The starting design is an antibody Fv modelled against an ACB domain-containing protein from Oopsacas minuta.

Target sequence: MATAGDLAANFQKAADFIRSLPPEGSIQPSQELKLKYYSHYKQATIGKCDMPRPGMLDFTGKAKWDAWNALGDMSKDVAMREYIKIMVASMSENEKTPASEALLKELSEFLKV

Starting design: VH: QVQLVQSGAEVKKPGSSVKVSCKASGGTDLFPSFSWVRQAPGQGLEWMGSILVLLDMINYAQKFQGRVTITADESTSTAYMELSSLRSEDTAVYYCAREEDFNDLHWGQGTLVTVSS VL: DIQMTQSPSSVSASVGDRVTITCRASQGDSHGYNWYQQKPGKAPKLLIYAASNLQSGVPSRFSGSGSGTDFTLTISSLQPEDFATYYCQQNITGPTFGQGTKVEIK

In silico complex, binder last:
Amino acid sequence: MATAGDLAANFQKAADFIRSLPPEGSIQPSQELKLKYYSHYKQATIGKCDMPRPGMLDFTGKAKWDAWNALGDMSKDVAMREYIKIMVASMSENEKTPASEALLKELSEFLKV
Amino acid sequence: QVQLVQSGAEVKKPGSSVKVSCKASGGTDLFPSFSWVRQAPGQGLEWMGSILVLLDMINYAQKFQGRVTITADESTSTAYMELSSLRSEDTAVYYCAREEDFNDLHWGQGTLVTVSS
Amino acid sequence: DIQMTQSPSSVSASVGDRVTITCRASQGDSHGYNWYQQKPGKAPKLLIYAASNLQSGVPSRFSGSGSGTDFTLTISSLQPEDFATYYCQQNITGPTFGQGTKVEIK
Repeated sequence: MATAGDLAANFQKAADFIRSLPPEGSIQPSQELKLKYYSHYKQATIGKCDMPRPGMLDFTGKAKWDAWNALGDMSKDVAMREYIKIMVASMSENEKTPASEALLKELSEFLKV
Repeated sequence: QVQLVQSGAEVKKPGSSVKVSCKASGGTDLFPSFSWVRQAPGQGLEWMGSILVLLDMINYAQKFQGRVTITADESTSTAYMELSSLRSEDTAVYYCAREEDFNDLHWGQGTLVTVSS
Repeated sequence: DIQMTQSPSSVSASVGDRVTITCRASQGDSHGYNWYQQKPGKAPKLLIYAASNLQSGVPSRFSGSGSGTDFTLTISSLQPEDFATYYCQQNITGPTFGQGTKVEIK
């Protein structure tokens, strides 16, 4: 039976893997997918979007804000689980390394519980 | 603490190009943006463009469209601004700025670019 | 682009004075406007974001107000370190700045 600690730990593993992707590698998420990672990460760590829409120099930061704000009242735990699901689905469709295969198997098994 | 260090002052001839760098250290934001703002002597501030690094979203001010290229190298936390076809009117201090998620805006020290024949 | 008209262009004031700077945008319905302070030879510093939110570390004598097309920065009691140039800035489209207001020692 999965616990809250198991969810947080597996969420962090997924997030660390995505953060470690090489900027020029063969595994490059689309803009849409990057926004899904960003929004679910913010929802998982902060919760509901609590910032005013970006109003500084980068007015294009609206895409980041809109993606996060669209998750509404999604709970932190649900956001963590969705992040893992998005990572597993996306990485299953790409070229795999031994490290990524092991992590995908681990996270896929976690999601079944 | 985010710190931004820009490349040194440059003297350029009309028609040439300049590329200014801006290296960030200490940032914690996973999806930072860099913006470039210039200020001609005795004049106000003028936004040139911004890049949202990991999303590859770049926007340029219409005035500079076609002459400015903004890029970033995530591995070195460095943003670049290249301005081509320089004219005397492009003499200015060029600032980079980095925006963190939580309403936290940091500026580089500025880079003077002088365009003279 | 949205044009920003700032007034006055300069203010001659004494320590302790109340200073008010206004900014008018050519179009309304913005999310709010930012205010920056700039001292000679230095980069701008954000004071106020989204019309009225005070940036962390900025003294409470600074305040912002307004909505739509008309925005105001107020310094309730001017201090020696407040002599600088102030800029408003809109963020709805490509950012544009007001022309600046220089606050000088009387």

None of these binders has been made or tested; all structures and binding effects are predictions. Numbering is sequential along each chain. Binder residues are labelled VH or VL, and unlabelled residues belong to the target.

The Fv holds a target loop between its chains. Met56 lies against VH Leu105, VL Leu46 and VL Tyr49, while Leu57 nestles among VH Trp107, VL Pro95 and their neighbours. On the target's helices, VH Phe31 meets Tyr38 and Lys64, VH Leu55 meets Lys34, Leu35 and Lys64, and VH Asp101 forms a salt bridge with Lys42. This design is the initial reference, the best so far, from which a candidate is built and against which it is judged.

The first candidate swaps VH Leu52 to Lys and VH Glu99 to Gln. Predicted affinity decreases. The leucine rested against Lys64, and the glutamate hydrogen-bonded to the backbone of Leu57 and Asp58. The candidate cannot be placed reliably, so repulsion between the new lysine and Lys64 is only a possible cause.

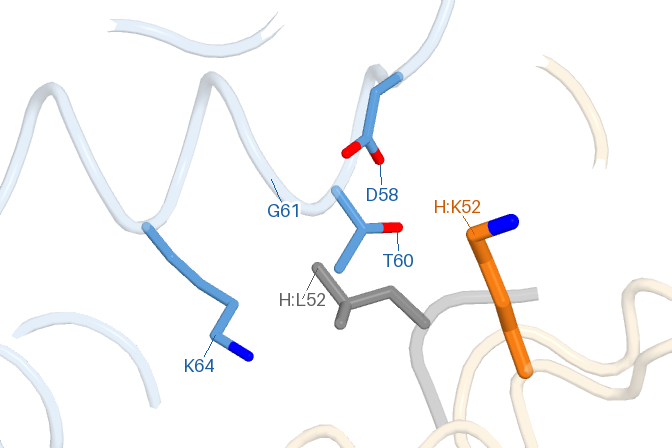
VH Leu52 to Lys near Asp58, Thr60 and Lys64, with the old side chain gray, the new one orange and target residues blue. Each close-up shows one of several predicted models, with close polar atoms joined by dashes; some don't hold up in repeat predictions, and the text doesn't count them.

Next come VH Leu54 to Gly and VH Asp101 to Glu. The modelled interface improves, and this becomes the reference. The glycine gives up a backbone hydrogen bond to Lys34. The glutamate, one carbon longer than aspartate, keeps the Lys42 salt bridge, adds one to Lys64 and hydrogen-bonds to Tyr38. That reach plausibly helps, although the two swaps cannot be judged separately.

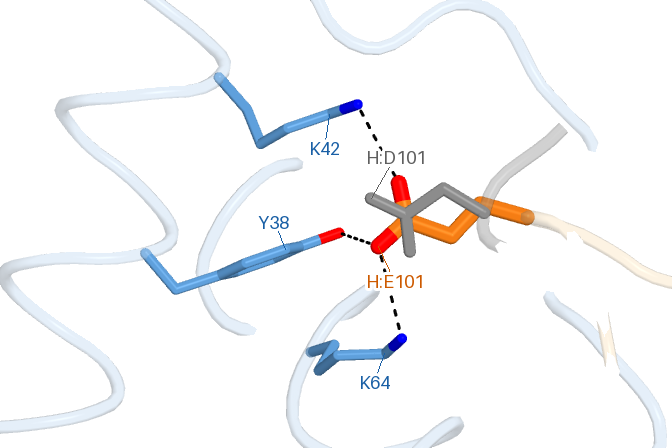
VH Asp101 to Glu beside Tyr38, Lys42 and Lys64.

With VH Asn103 to Leu and VL Ala50 to Thr, computed binding goes down. The asparagine touched Pro54 and hydrogen-bonded to the Gly55 backbone; leucine instead leans on Met51 and Met56, while the threonine finds no lasting partner. Nonpolar contact may not repay the lost hydrogen bond.

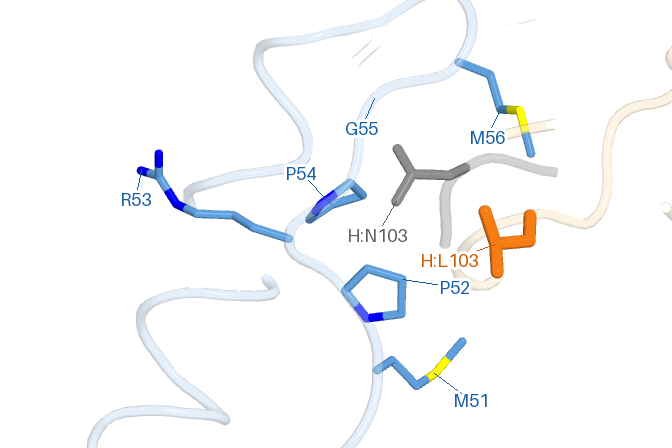
VH Asn103 to Leu along the target loop from Met51 to Met56.

Another candidate combines VH Glu101 to Asp with VL Asn91 to Val. Predicted affinity decreases. No dependable pose shows what becomes of the glutamate's salt bridges or the asparagine's hydrogen bonds to Met56 and Lys62. A shorter acid and a side chain that branches close to the backbone could each contribute.

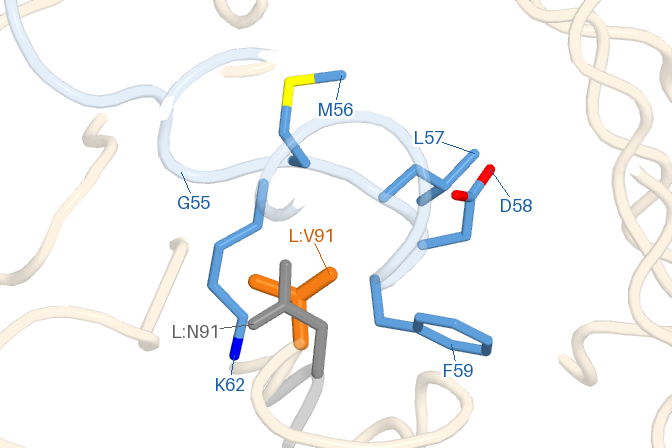
VL Asn91 to Val, laid onto the earlier design's pose, near Gly55 through Phe59 and Lys62.

Four VH swaps arrive together: Ser33 to Asn, Leu55 to Phe, Asn59 to Ser and Phe102 to Tyr. The modelled interface deteriorates. The new residues at VH 33 and 55 add contacts, but the serine only grazes Phe59. VH Phe102 sat among Met51, Pro54, Lys64, Trp65 and Trp68; tyrosine keeps only Met51 of these and hydrogen-bonds to Asp50. Its hydroxyl may suit that largely nonpolar pocket poorly.

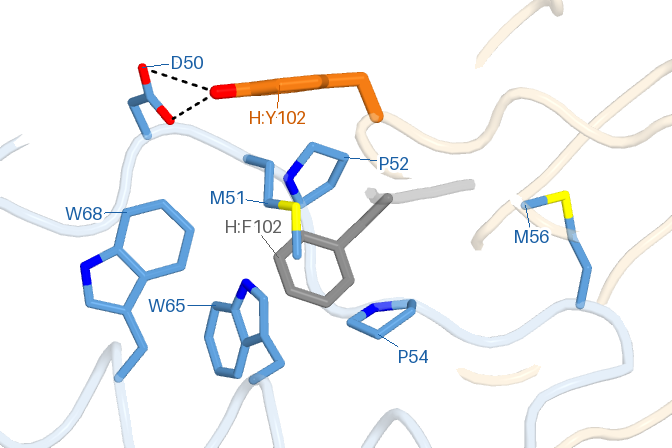
VH Phe102 to Tyr with Asp50, Met51, Pro54, Trp65 and Trp68.

The next candidate carries VH Leu30 to Glu, VL Gly32 to Asp, VL Asn91 to Ala and VL Gly94 to Thr. Predicted affinity increases greatly, and all four enter the reference. VH Glu30 stays against Tyr41 and adds a hydrogen bond to it. VL Asp32 forms a salt bridge with Lys62, and VL Thr94 meets Phe59, where neither glycine had a stable contact. VL Ala91 trades a hydrogen bond to Met56 for packing against Gly55 and Met56. Pairing Lys62 with an acid is an attractive explanation, but the gain belongs to the group.

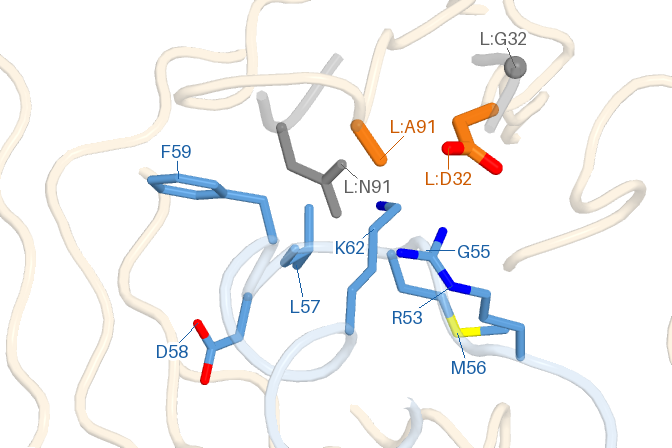
VL Asn91 to Ala and VL Gly32 to Asp near Gly55, Met56 and Lys62.

When VH Phe31 to Tyr joins VH Leu55 to Thr, computed binding goes down sharply. The ring at VH 31 leaves Tyr41 and Lys42, the smaller threonine loses Tyr38 and Lys64, and VH Glu30 also lets go of Tyr41. Together the swaps appear to loosen the packing around both target tyrosines.

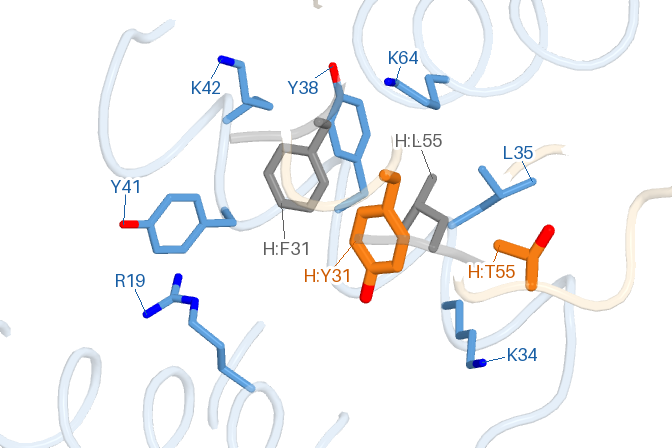
VH Phe31 to Tyr and VH Leu55 to Thr among Lys34, Tyr38, Tyr41, Lys42 and Lys64.

Now consider VH Leu52 to Val with VH Asp56 to Gly. Computed binding goes up, making this the reference. Valine preserves the contact with Lys64. The aspartate only brushed Pro23 and Lys34, whereas glycine hydrogen-bonds to Lys34 through its backbone. Glycine's flexibility may let the loop present that backbone better.

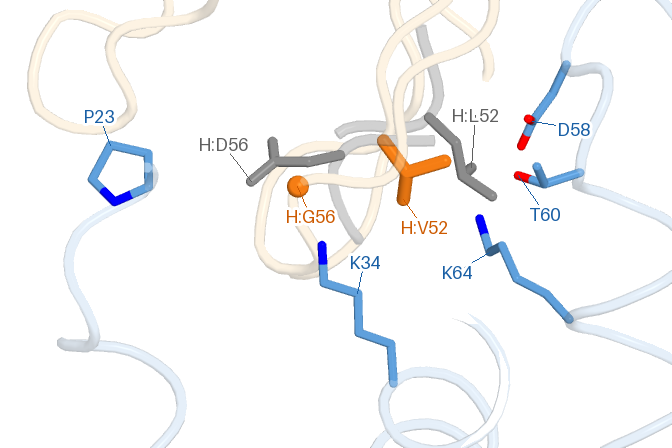
VH Leu52 to Val and VH Asp56 to Gly near Pro23, Lys34 and Lys64.

The following candidate pairs VH Gly54 to Ala with VH Asn103 to Thr, and the modelled interface deteriorates. Alanine gains no steady contact. The asparagine, in this reference, hydrogen-bonded to the Pro52 backbone and lay against Pro54 and Met56; threonine hardly reaches the loop. VH Glu101 also loses Tyr38, so the cost may be spread across sites.

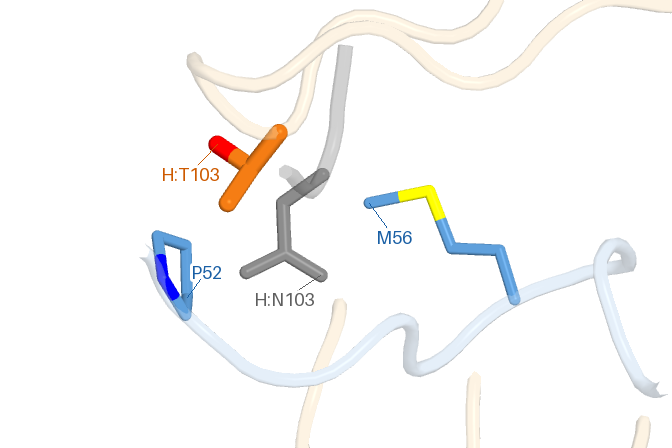
VH Asn103 to Thr near Pro52 and Met56, with the old binder laid onto the new pose.

With VH Ile58 to Phe, VH Asp104 to Asn, VH Leu105 to Ile and VL Tyr49 to Ile, predicted affinity decreases. VH 58 and 104 remain peripheral, and both new isoleucines keep their predecessors' partners on the target loop. These local contacts do not explain the result, though VH Glu101 loses packing against Tyr38 and Lys64.

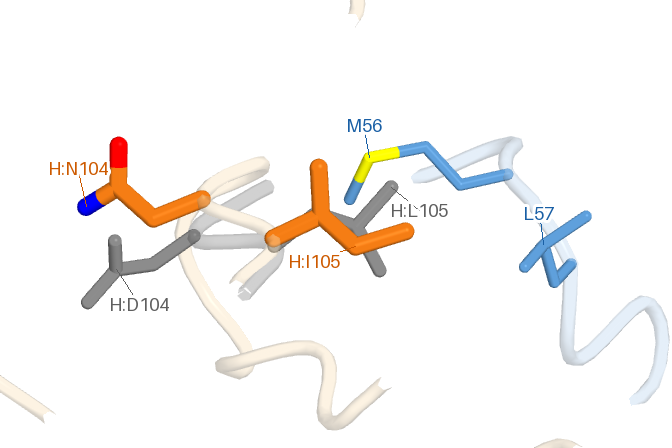
VH Leu105 to Ile and VH Asp104 to Asn beside Met56 and Leu57.

Swapping VH Leu55 to Tyr and VL Ile92 to Thr sends computed binding down. VL 92 has little contact either way. The tyrosine reaches Ile18, Arg19 and Tyr37 and hydrogen-bonds to Tyr83, but it leaves Lys64, which also loses its salt bridge with VH Glu101. The added contacts may be worth less than those displaced.

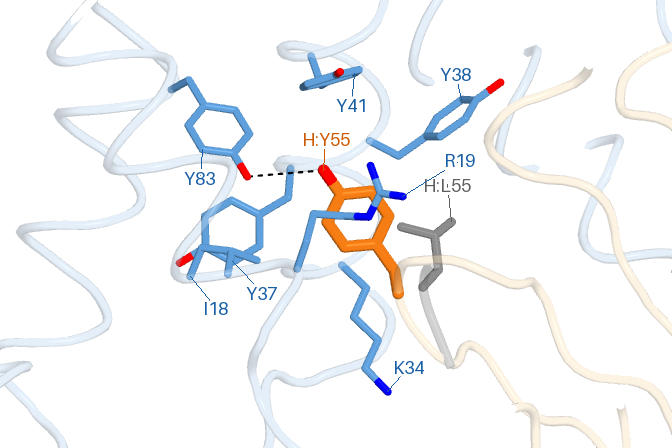
VH Leu55 to Tyr among Ile18, Arg19, Lys34, Tyr37, Tyr38 and Tyr83.

Next are VH Ser50 to Arg and VH Glu99 to Gln. The modelled interface deteriorates. Where serine only skimmed the loop, arginine forms a salt bridge with Asp58, and the glutamine keeps Met56 while bonding to the Asp58 backbone. However, hydrogen bonds from VH Ser35, VH Leu55 and VH Asn103 disappear, suggesting that fitting the bulky arginine shifts the surrounding interface.

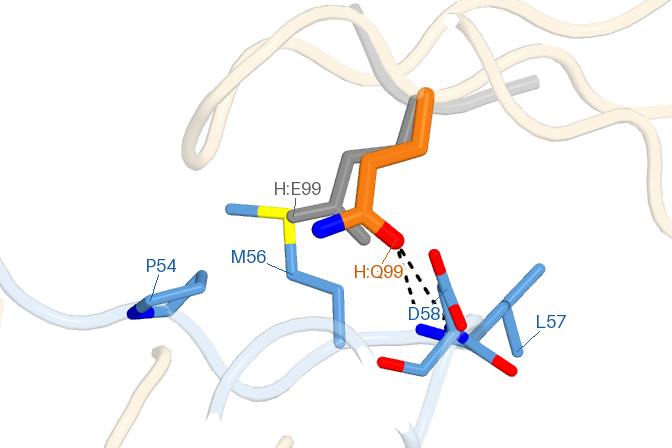
VH Glu99 to Gln beside Pro54, Met56, Leu57 and Asp58.

For VH Leu55 to Gln with VH Asn59 to Thr, predicted affinity decreases steeply. Glutamine hydrogen-bonds to Lys64 and threonine to Thr60, but the leucine's packing against Tyr38 and Lys64 is gone. VH Phe31 loses Tyr38 too, and VH Glu30 loses Tyr41. As with threonine earlier, a polar residue at VH 55 seems to unsettle this patch.

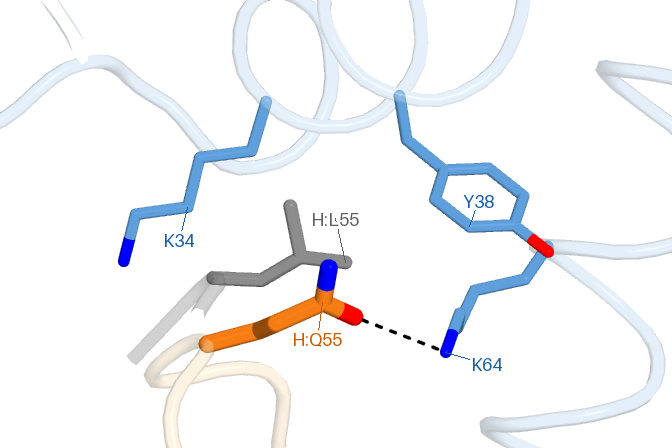
VH Leu55 to Gln with Lys34, Tyr38 and Lys64.

Another candidate swaps VL Ala91 to Leu and VL Thr93 to Leu. Computed binding is essentially unchanged, so the reference stays. VL Leu91 keeps alanine's contacts and extends to Leu57 and Asp58, while VL 93 still just grazes Phe59. Lost hydrogen bonds from VH Ser35 and VH Trp47 to the Leu57 backbone may offset the extra packing.

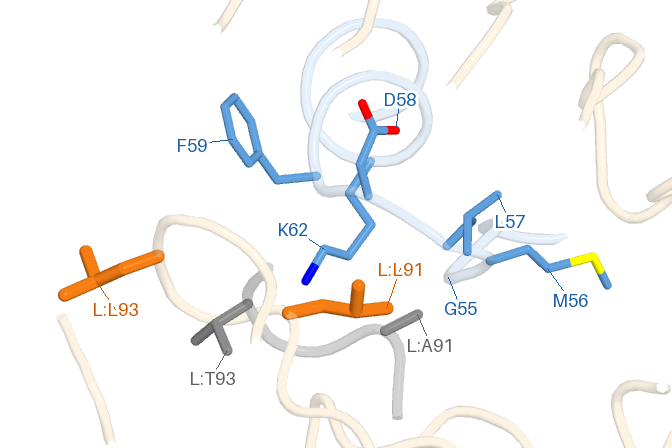
VL Ala91 to Leu and VL Thr93 to Leu near Gly55 through Phe59 and Lys62.

With VH Glu101 to Pro and VL Tyr49 to Trp, the modelled interface deteriorates. Proline cannot replace the glutamate's salt bridges or its hydrogen bond to Tyr38, and neighbouring VH Phe102 slips from Pro54 and Lys64. The tryptophan also gives up the tyrosine's contact with Met56, so either swap could be costly.

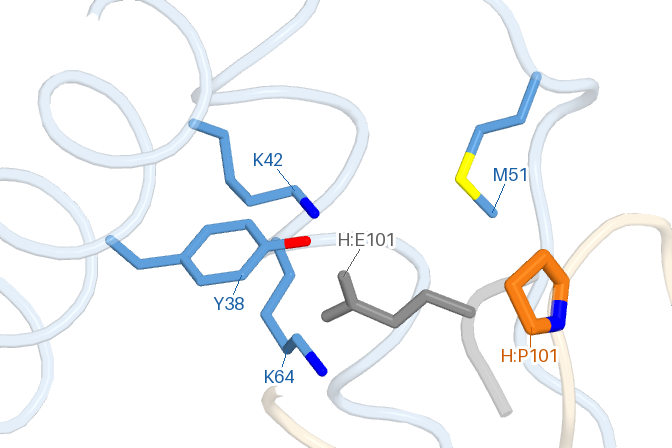
VH Glu101 to Pro near Tyr38, Lys42, Met51 and Lys64.

The best design overall is the standing reference, with predicted affinity far above the start. Its VH carries Leu30 to Glu, Leu52 to Val, Leu54 to Gly, Asp56 to Gly and Asp101 to Glu; its VL carries Gly32 to Asp, Asn91 to Ala and Gly94 to Thr.

Final design: VH: QVQLVQSGAEVKKPGSSVKVSCKASGGTDEFPSFSWVRQAPGQGLEWMGSIVVGLGMINYAQKFQGRVTITADESTSTAYMELSSLRSEDTAVYYCAREEEFNDLHWGQGTLVTVSS VL: DIQMTQSPSSVSASVGDRVTITCRASQGDSHDYNWYQQKPGKAPKLLIYAASNLQSGVPSRFSGSGSGTDFTLTISSLQPEDFATYYCQQAITTPTFGQGTKVEIK

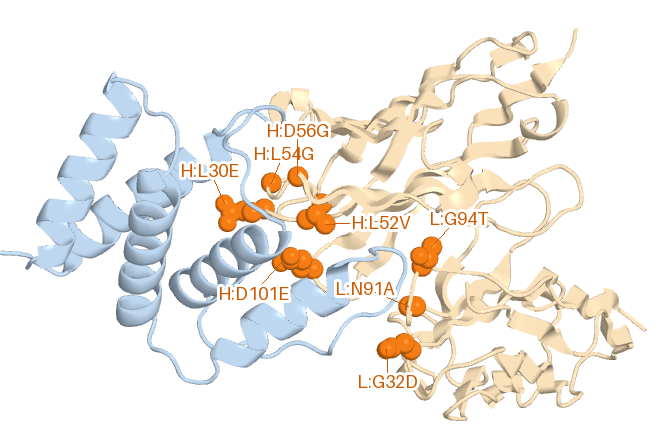
The whole final complex, with the target pale blue, the binder pale orange and side chains that differ from the start as orange spheres.

Because swaps always come in groups, preferences at single positions are inferences. The predictions favor acids that reach the target's lysines and tyrosines: VH Glu101 for Lys42, Lys64 and Tyr38, VL Asp32 for Lys62, and VH Glu30 for Tyr41. They favor nonpolar packing from VH Phe31 and VH Leu55 around Tyr38, and from VH Phe102 beside Trp65 and Trp68. The target loop is best served by keeping VH Leu105, VH Trp107 and VL Tyr49 around Met56 and Leu57, with VH Asn103 bonding to its backbone. Valine at VH 52 and glycines at VH 54 and 56 fit well, while VL 91 accepts alanine or leucine.

The predictions argue against positive charges at VH 50 and 52, polar or aromatic replacements at VH 55, added ring hydroxyls at VH 31 and 102, and shortening or removing the acid at VH 101. They give little reward for new contacts that disturb the existing hold on Tyr38, Lys64 or the target loop.